# Fitting a nanobody to an Arm DNA-binding domain

An arginine on a β-strand marked the site, with a leucine and a phenylalanine nearby and basic residues all around. It belonged to our target, an Arm DNA-binding domain-containing protein from Bacteroidaceae. All structures and binding outcomes here were estimated by computation, and none was measured.

Target: MKSTFRVLFFLKRDKVKKNGNMPIMARITIDGKLAQFNTKLEINPKNWSAKTGKVNGRGAEFTRMNEMLDSIKATLHRHYQTILERDSYVTAEKVRNVFLGKEEKAKTLLQVFSQHNEQYKRGEIYQYIDNYCYLCG

Starting nanobody: QVKLQESGGGLVQPGESLTLSCAVSVRLTGDNLLGWYRQAPGKQREMVASIGGGRSTTYLDSVKGRFTVSRDNTKNTVKLQMNSLKPEDTAIYYCNAQIAEGNQIDDYWGQGTQVTVSS

The predicted pose of the binder on its target:
């Protein structure tokens, strides 16, 4: 059986902001395992369809929001495919971490290796270290 | 109306063990993320352990190796086995369930159960 991949957007209803907006969350499901993150997008629930997991308001602002959600989903799917092809194994947590924290994690790893190893640079060294993963133990 | 009911808290000595249990009033499915959070006085609530439908688990670093989360979908329960308890584990422990209904996922919380490890 091939690997399964799903992304669902939903509102974090227990985190209503003062302007009445709710954060839009993403849930990644890969082979029955879950990871979630805050998209840093928000929307008034009156302009949100829980049935479709999309913005249902009219106008250019809402169309642009759905394009951003579609872009997030497409980017997550590409990370999923890239990791699966490279490692023959992929987790929802890995896809989430690559999407959200890659620059922060890369910056931290780069800072450590800059202090101890002048050979590091570009994404290839970072990707090699990530695959052997100081953080994976 | 999802209800979560915790049991198993209490007062123990350092090094002792406790098992917390949480009964969930709805059928547990693969889309449910279940877990335990804790809140010590004056601190923010923090995730202690979570378990997904595929039984993958995540733990707070300070409890790894000491705590084990498990779920029983036939009994609609989630359990937290807490071994080698330390005074810093003293907190109110909350059961949490994320229940999916269609494309919406909502968090549900129990009332909490006190765990006190004597200092």
């Amino acid at each position: 059986m091939k690997s399964t991949f799903r992304v669902l957007f939903f509102l974090k209803r227990d985190k209503v902001k003062k302007n009445g907006n709710m954060p839009i969350m993403a849930r990644i499901t890969i082979d029955g395992k879950l990871a979630q993150f805050n998209t840093k997008l928000e929307i008034n629930p009156k302009n949100w369809s829980a049935k479709t997991g999309k913005v249902n308001g009219r106008g250019a602002e809402f169309t642009r929001m759905n394009e951003m959600l579609d872009s997030i989903k497409a980017t997550l799917h590409r990370h999923y495919q890239t990791i699966l092809e490279r490692d023959s194994y992929v987790t929802a947590e890995k896809v989430r971490n690559v999407f959200l924290g890659k620059e922060e994690k890369a910056k931290t790893l780069l800072q450590v290796f800059s202090q101890h190893n002048e050979q590091y640079k570009r994404g290839e060294i970072y990707q090699y270290i990530d695959n052997y993963c100081y953080l994976c133990g | 109306q999802v209800k979560l009911q915790e049991s198993g808290g209490g007062l123990v000595q350092p090094g002792e063990s406790l098992t917390l249990s949480c009964a969930v009033s709805v059928r547990l499915t693969g889309d449910n993320l279940l877990g335990w959070y804790r809140q010590a006085p004056g601190k923010q609530r923090e995730m202690v352990a979570s378990i997904g439908g595929g039984r993958s688990t995540t733990y707070l670093d300070s409890v790894k190796g000491r705590f084990t989360v498990s779920r029983d979908n036939t009994k609609n329960t989630v359990k937290l086995q807490m071994n080698s308890l330390k005074p810093e584990d003293t907190a109110i422990y909350y059961c949490n369930a994320q229940i999916a209904e269609g494309n919406q996922i909502d968090d549900y919380w129990g009332q909490g159960t006190q765990v006190t490890v004597s200092s």

Numbering runs sequentially along each chain rather than by an antibody scheme. Every change was made to the nanobody, in the best design so far, called the baseline.

## Candidate 1

Aspartate 107 to tyrosine replaced a CDR3 acid that formed a salt bridge with target Lys12 and lay near target Asp14. Predicted binding worsened sharply. No convincing pose emerged, perhaps because the lysine had lost its countercharge.

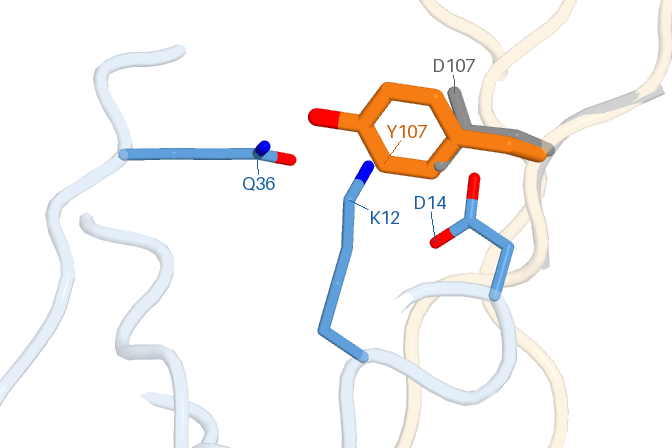
Aspartate 107 to tyrosine with target Lys12, Asp14 and Gln36; close-ups show the old side chain gray, the new one orange and target residues blue. Dashes in these pictures mark polar contacts in a single prediction; only those that persist from model to model count as bonds in the text.

## Candidate 2

Serine 56 to tyrosine enlarged a CDR2 residue resting against target Lys33. The nanobody was predicted to grip far more loosely than the baseline. Its placement became uncertain, suggesting too little room for a ring.

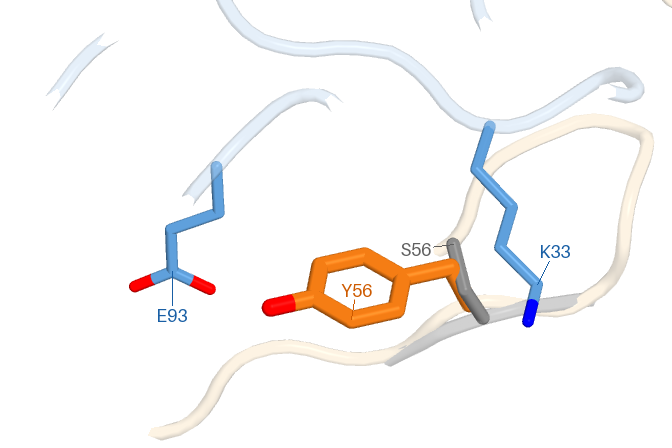
Serine 56 to tyrosine, with target Lys33 and Glu93.

## Candidate 3

Leucine 33 to glycine in CDR1 came with isoleucine 105 to proline in CDR3. The leucine had touched target Leu34, and the isoleucine target Leu8, Phe10 and Arg27. In silico, this looked like a major downgrade, with no reliable pose. Lost hydrophobic packing or a proline-distorted loop could explain it.

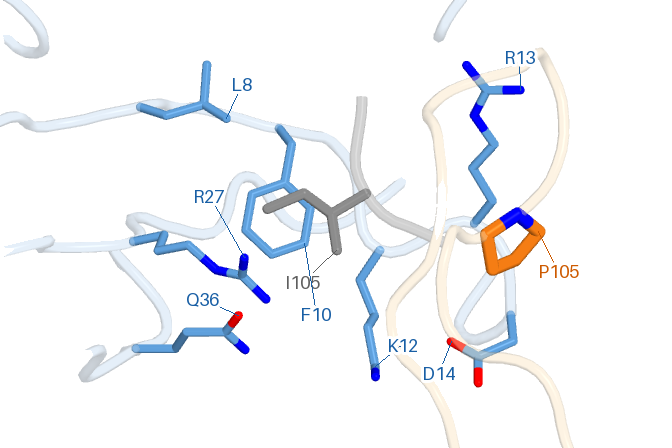
Isoleucine 105 to proline, with target residues including Leu8, Phe10 and Arg27.

## Candidate 4

Glycine 54 to arginine was paired with aspartate 107 to glutamate. The CDR2 glycine had grazed target Gly32, while the aspartate bridged to target Lys12. The pair produced a gain in predicted binding and became the baseline.

Arg54 lay against target Gly32 and Lys33, and the longer Glu107 kept the salt bridge while also packing against the lysine. Nanobody Arg45, Gln98 and Trp109 picked up target Lys15, Phe10 and Asp14 respectively, although CDR3 let go of target Lys51 and Arg13. The interface probably settled more favorably, but neither change could claim sole credit.

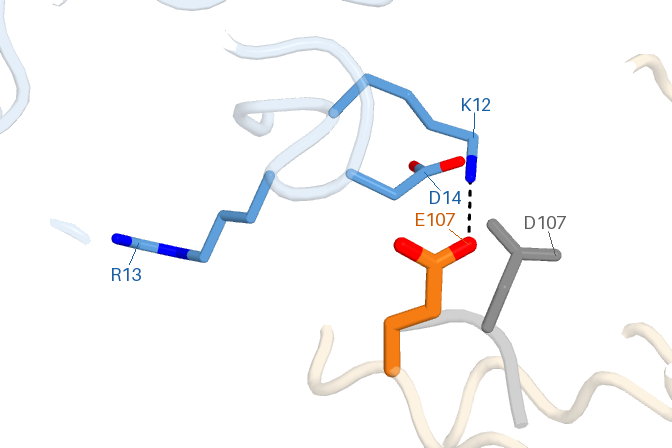
Aspartate 107 to glutamate, with target Lys12, Arg13 and Asp14.

## Candidate 5

Serine 56 to asparagine accompanied isoleucine 105 to valine. The serine now only brushed target Lys33 and Leu34, and the isoleucine still met target Leu8, Phe10 and Arg27. Modelled binding worsened. Asn56 leaned on Lys33 and hydrogen-bonded to the Leu34 backbone, while the shorter valine lost Leu8. These contacts did not reveal which change was responsible.

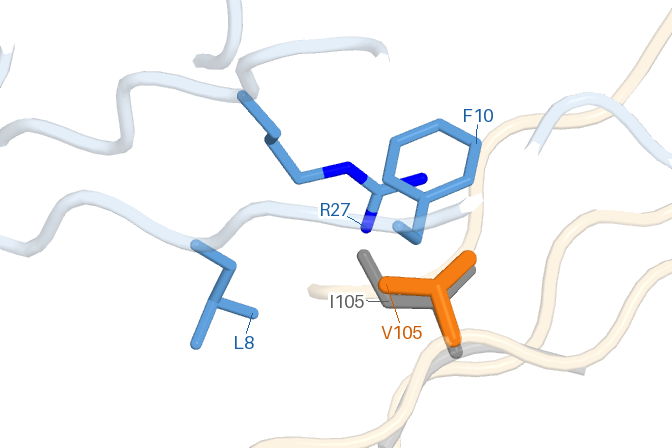
Isoleucine 105 to valine, with target Leu8, Phe10 and Arg27.

## Candidate 6

Glutamine 98 to glutamate charged a CDR3 residue that packed against target Phe10 and hydrogen-bonded to target Arg27 and Gln36. The predicted grip was much looser, and no dependable pose remained. An acid beside arginine might seem attractive, but glutamate lacks the amide's hydrogen-bond donor and is costly to bury.

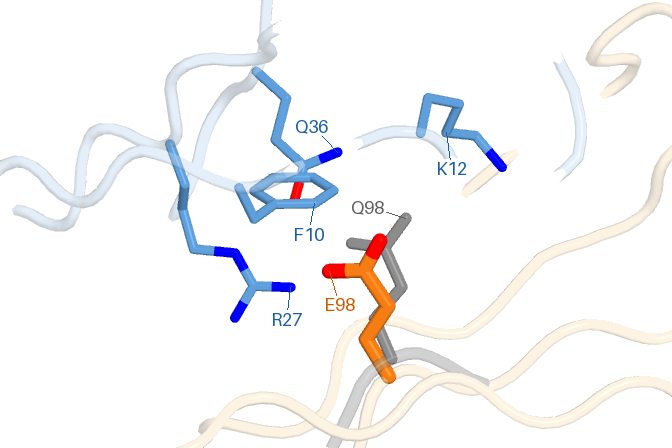
Glutamine 98 to glutamate, with target Phe10, Lys12, Arg27 and Gln36.

## Candidate 7

Glutamine 98 to alanine cut the same side chain, which reached target Phe10, Arg27 and Gln36, back to a methyl. Computationally, it was a severe downgrade, again without a settled pose. Since no charge had been added, the amide and its reach seemed to matter in themselves.

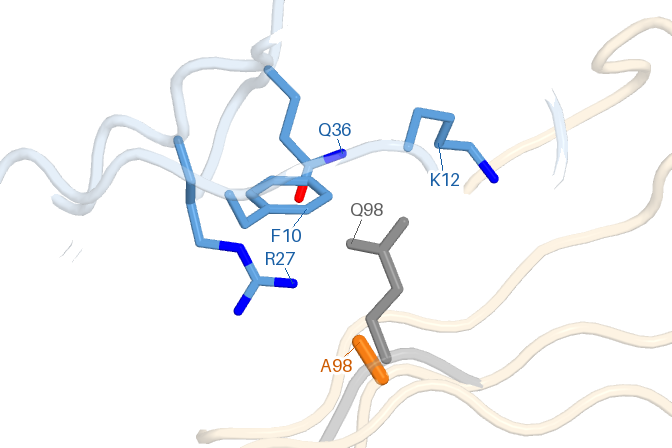
Glutamine 98 to alanine, with target Phe10, Lys12, Arg27 and Gln36.

## Candidate 8

Aspartate 31 to glutamine, glutamine 98 to asparagine and glycine 102 to arginine came together. Asp31 in CDR1 had made a backbone hydrogen bond to target Arg27, Gln98 had held target Phe10, Arg27 and Gln36, and Gly102 in CDR3 had skimmed target Arg6 and Leu8. They produced a large predicted loss and no credible pose. The shorter amide may have fallen short, and the added positive charge probably suited this basic surface poorly.

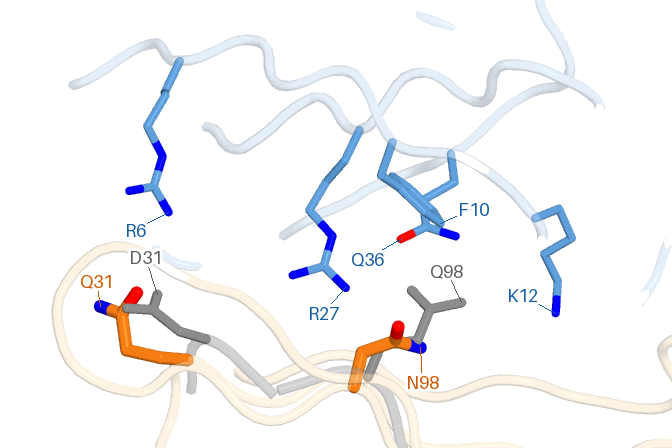
Glutamine 98 to asparagine and aspartate 31 to glutamine, with target Arg6, Phe10, Lys12, Arg27 and Gln36.

## Candidate 9

Threonine 58 to aspartate in CDR2 joined alanine 100 to glutamate and glutamate 101 to arginine in CDR3. The alanine had just reached target Arg27, and the others had no lasting contact. Predicted binding improved, and all three entered the baseline.

Asp58 formed a salt bridge with Arg96 on a target helix. Glu100 bridged to target Arg6 and Arg27 and packed against Leu8. Arg101 stayed unengaged, and nanobody Asp31 lost its bond to Arg27. Pairing acids with target arginines was the likely benefit, though no change was tested alone.

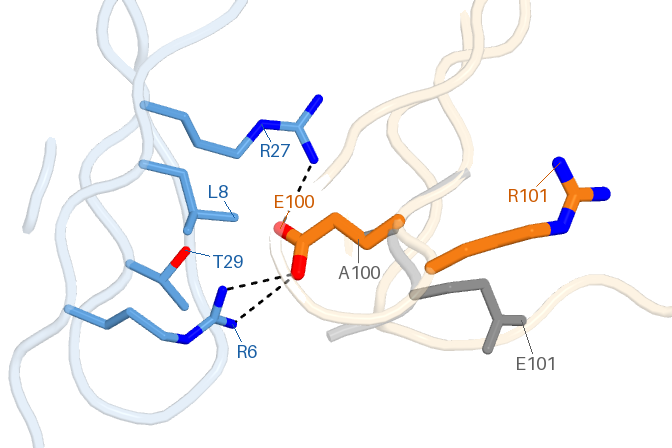
Alanine 100 to glutamate and glutamate 101 to arginine, with target Arg6, Leu8, Arg27 and Thr29.

## Candidate 10

Glycine 30 to aspartate in CDR1 came with arginine 54 to proline and glutamate 107 to aspartate. The old residues had, respectively, grazed target Gly32, leaned on Lys33 and bridged to Lys12. The nanobody was expected to hold far more loosely.

Asp30 added no real contact, Asp107 kept the salt bridge, and both Pro54 and nanobody Ser56 eased off Lys33. New contacts with target Lys51 and Asp14 did not compensate. Proline may have strained CDR2, but the cause was not isolated.

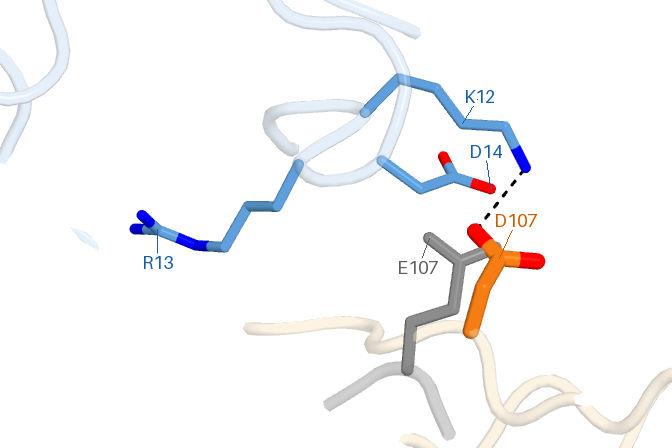
Glutamate 107 to aspartate, with target Lys12, Arg13 and Asp14.

## Candidate 11

Arginine 54 to glycine, asparagine 103 to lysine and isoleucine 105 to valine were combined. The arginine had touched target Lys33, the CDR3 asparagine target Leu8, and the isoleucine target Phe10 and Arg27. In silico, it looked like a wash, and the baseline stayed.

Packing on Lys33 faded, Lys103 reached Leu8 and target Thr52, and Val105 kept only Phe10, while nanobody Glu100 settled against Arg27. Arg54 appeared dispensable, unless gains had masked its loss.

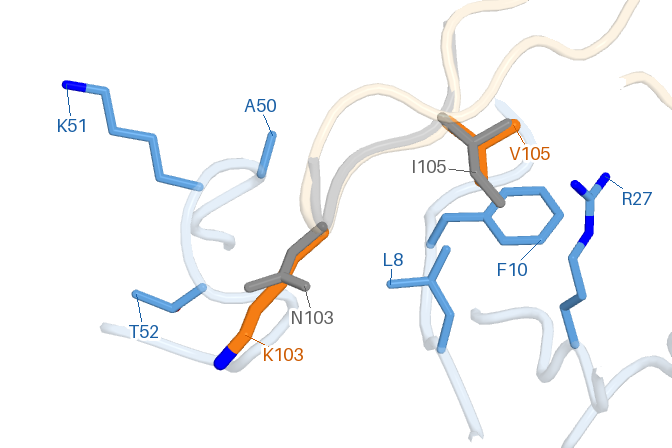
Asparagine 103 to lysine and isoleucine 105 to valine, with target residues including Leu8, Phe10, Arg27 and Thr52.

## Candidate 12

Leucine 33 to tyrosine, aspartate 58 to asparagine and asparagine 103 to aspartate altered residues touching target Leu34 and Gln36, Arg96, and Leu8, respectively. They brought a steep loss in computed binding, leaving no trustworthy pose. Crowding at 33, a neutralized salt bridge and a charge beside Leu8 were all plausible causes.

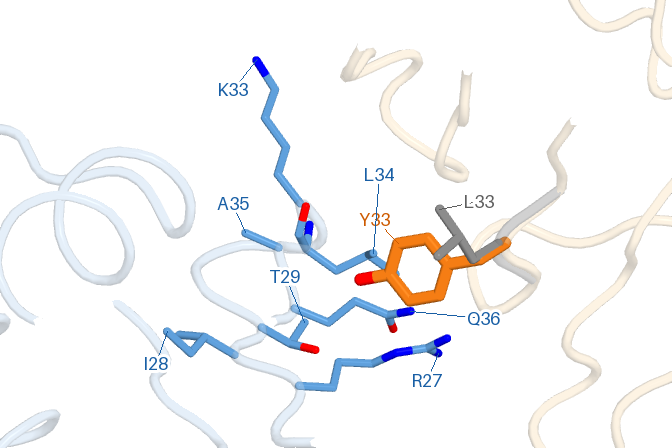
Leucine 33 to tyrosine, with target residues including Arg27, Leu34 and Gln36.

## Candidate 13

Leucine 33 to serine put a small polar group where the leucine had packed against target Leu34 and Gln36. Predicted binding worsened greatly. The nanobody adopted a different pose, with Ser33 hydrogen-bonded to target Asp14, suggesting that the leucine had helped anchor the original orientation.

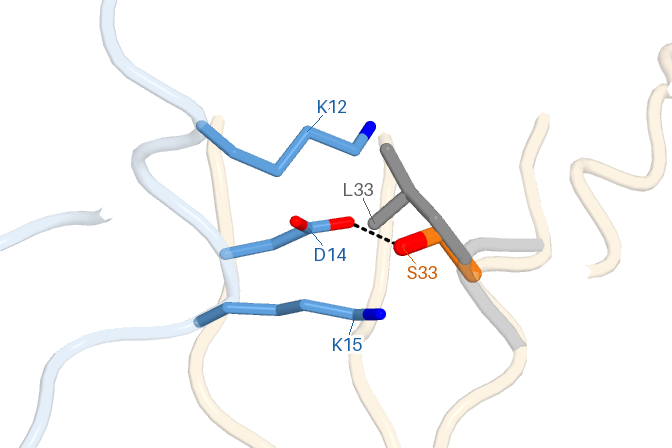
Leucine 33 to serine, with target Lys12, Asp14 and Lys15.

## Candidate 14

Glycine 30 to lysine accompanied glutamate 100 to tryptophan. The glycine had skimmed target Gly32, and the glutamate had bridged target Arg6 and Arg27 while touching Leu8. The modelled grip became far looser, with no well-defined pose. Trading an acid for a bulky ring while adding a lysine probably spoiled the charge match.

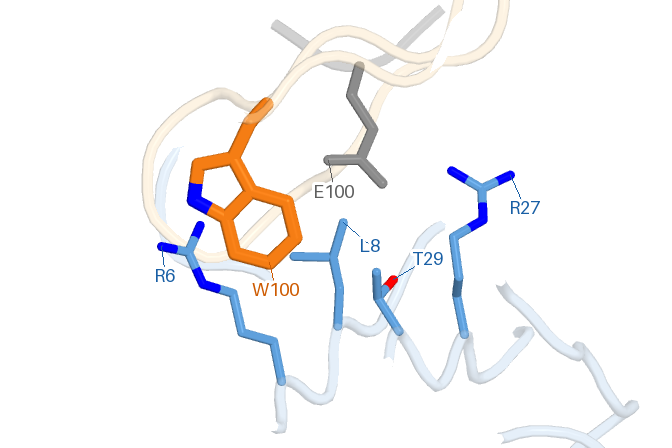
Glutamate 100 to tryptophan, with target Arg6, Leu8, Arg27 and Thr29.

## Candidate 15

Isoleucine 105 to valine, by itself, trimmed the residue lying on target Phe10 and Arg27. The calculation made it about even, so isoleucine stayed. Valine touched target Leu8 and Phe10, and nanobody Asn103 gained target Thr52 and the Lys51 backbone. Either branched side chain seemed adequate, which pointed toward Asn56 in candidate 5, although that baseline had differed.

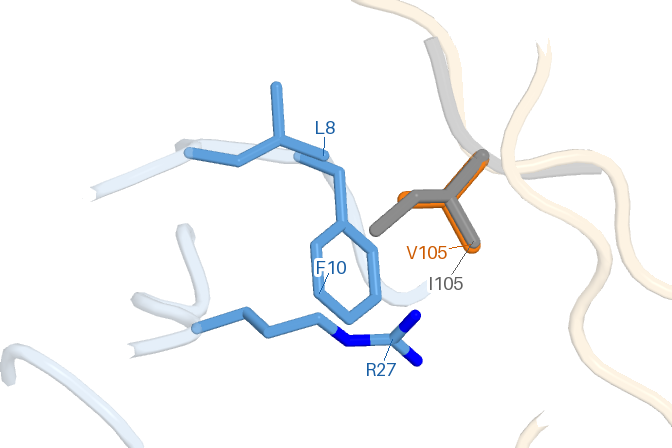
Isoleucine 105 to valine, with target Leu8, Phe10 and Arg27.

## Candidate 16

Leucine 33 to phenylalanine, arginine 54 to valine and aspartate 58 to glycine replaced residues contacting target Leu34 and Gln36, Lys33, and Arg96, respectively. They produced a heavy predicted loss, and the pose was uncertain. The ring may have fitted poorly, and glycine could not supply the salt bridge, but their effects were inseparable.

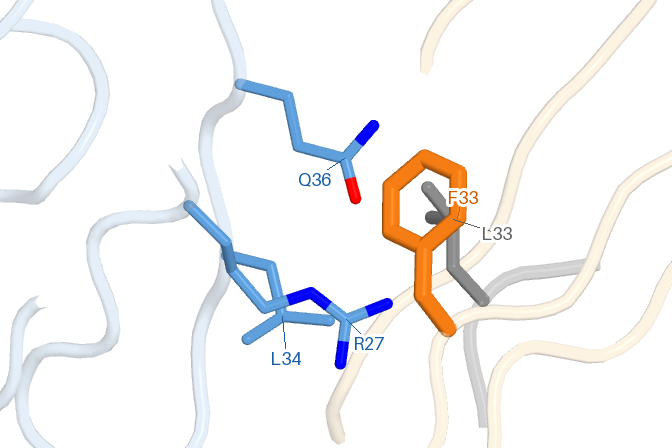
Leucine 33 to phenylalanine, with target Arg27, Leu34 and Gln36.

## Candidate 17

Glycine 53 to serine added a side chain where CDR2 had brushed target Gly32 and Lys33. Predicted binding improved, and the change was kept. Ser53 made no persistent target contact, but nanobody Ser56 gained a hydrogen bond to the target Leu34 backbone as Arg54 left Lys33. The benefit was probably indirect, through the loop's shape or stiffness.

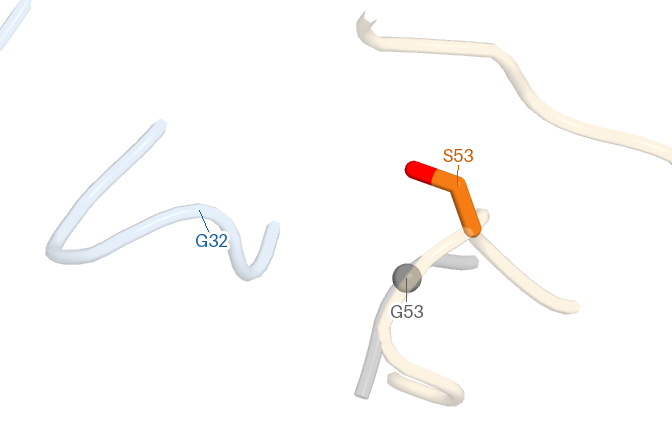
Glycine 53 to serine, with target Gly32.

## What the target wanted

Candidate 17 was the best overall, carrying Ser53, Arg54, Asp58, Glu100, Arg101 and Glu107. It was predicted to bind far better than the starting nanobody, with a confidently modelled interface.

Final nanobody: QVKLQESGGGLVQPGESLTLSCAVSVRLTGDNLLGWYRQAPGKQREMVASIGSRRSTDYLDSVKGRFTVSRDNTKNTVKLQMNSLKPEDTAIYYCNAQIERGNQIDEYWGQGTQVTVSS

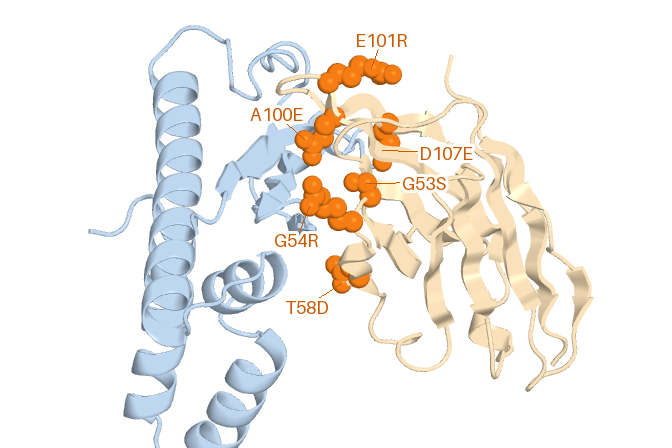
The final complex, with the target pale blue, the nanobody pale orange and side chains that differ from the start as orange spheres.

The predictions favored a snug, uncharged core on the nanobody: Gln98 hydrogen-bonding to target Arg27 and Gln36, Leu33 against target Leu34, and isoleucine or valine at 105 over target Phe10. Around it they favored acids facing the target's basic residues, with Glu100 at Arg6 and Arg27, Asp58 at Arg96, Glu107 at Lys12 and, in the final model, Asp31 at Arg6. In CDR2 they preferred serine at 53 and 56.

They argued against replacing Gln98 or Leu33, putting an aromatic ring at 56 or 107, or removing those acids. Prolines at 54 and 105 were also suspect, though the evidence on them, as on the acids at 31, 58 and 100, came only from combined changes.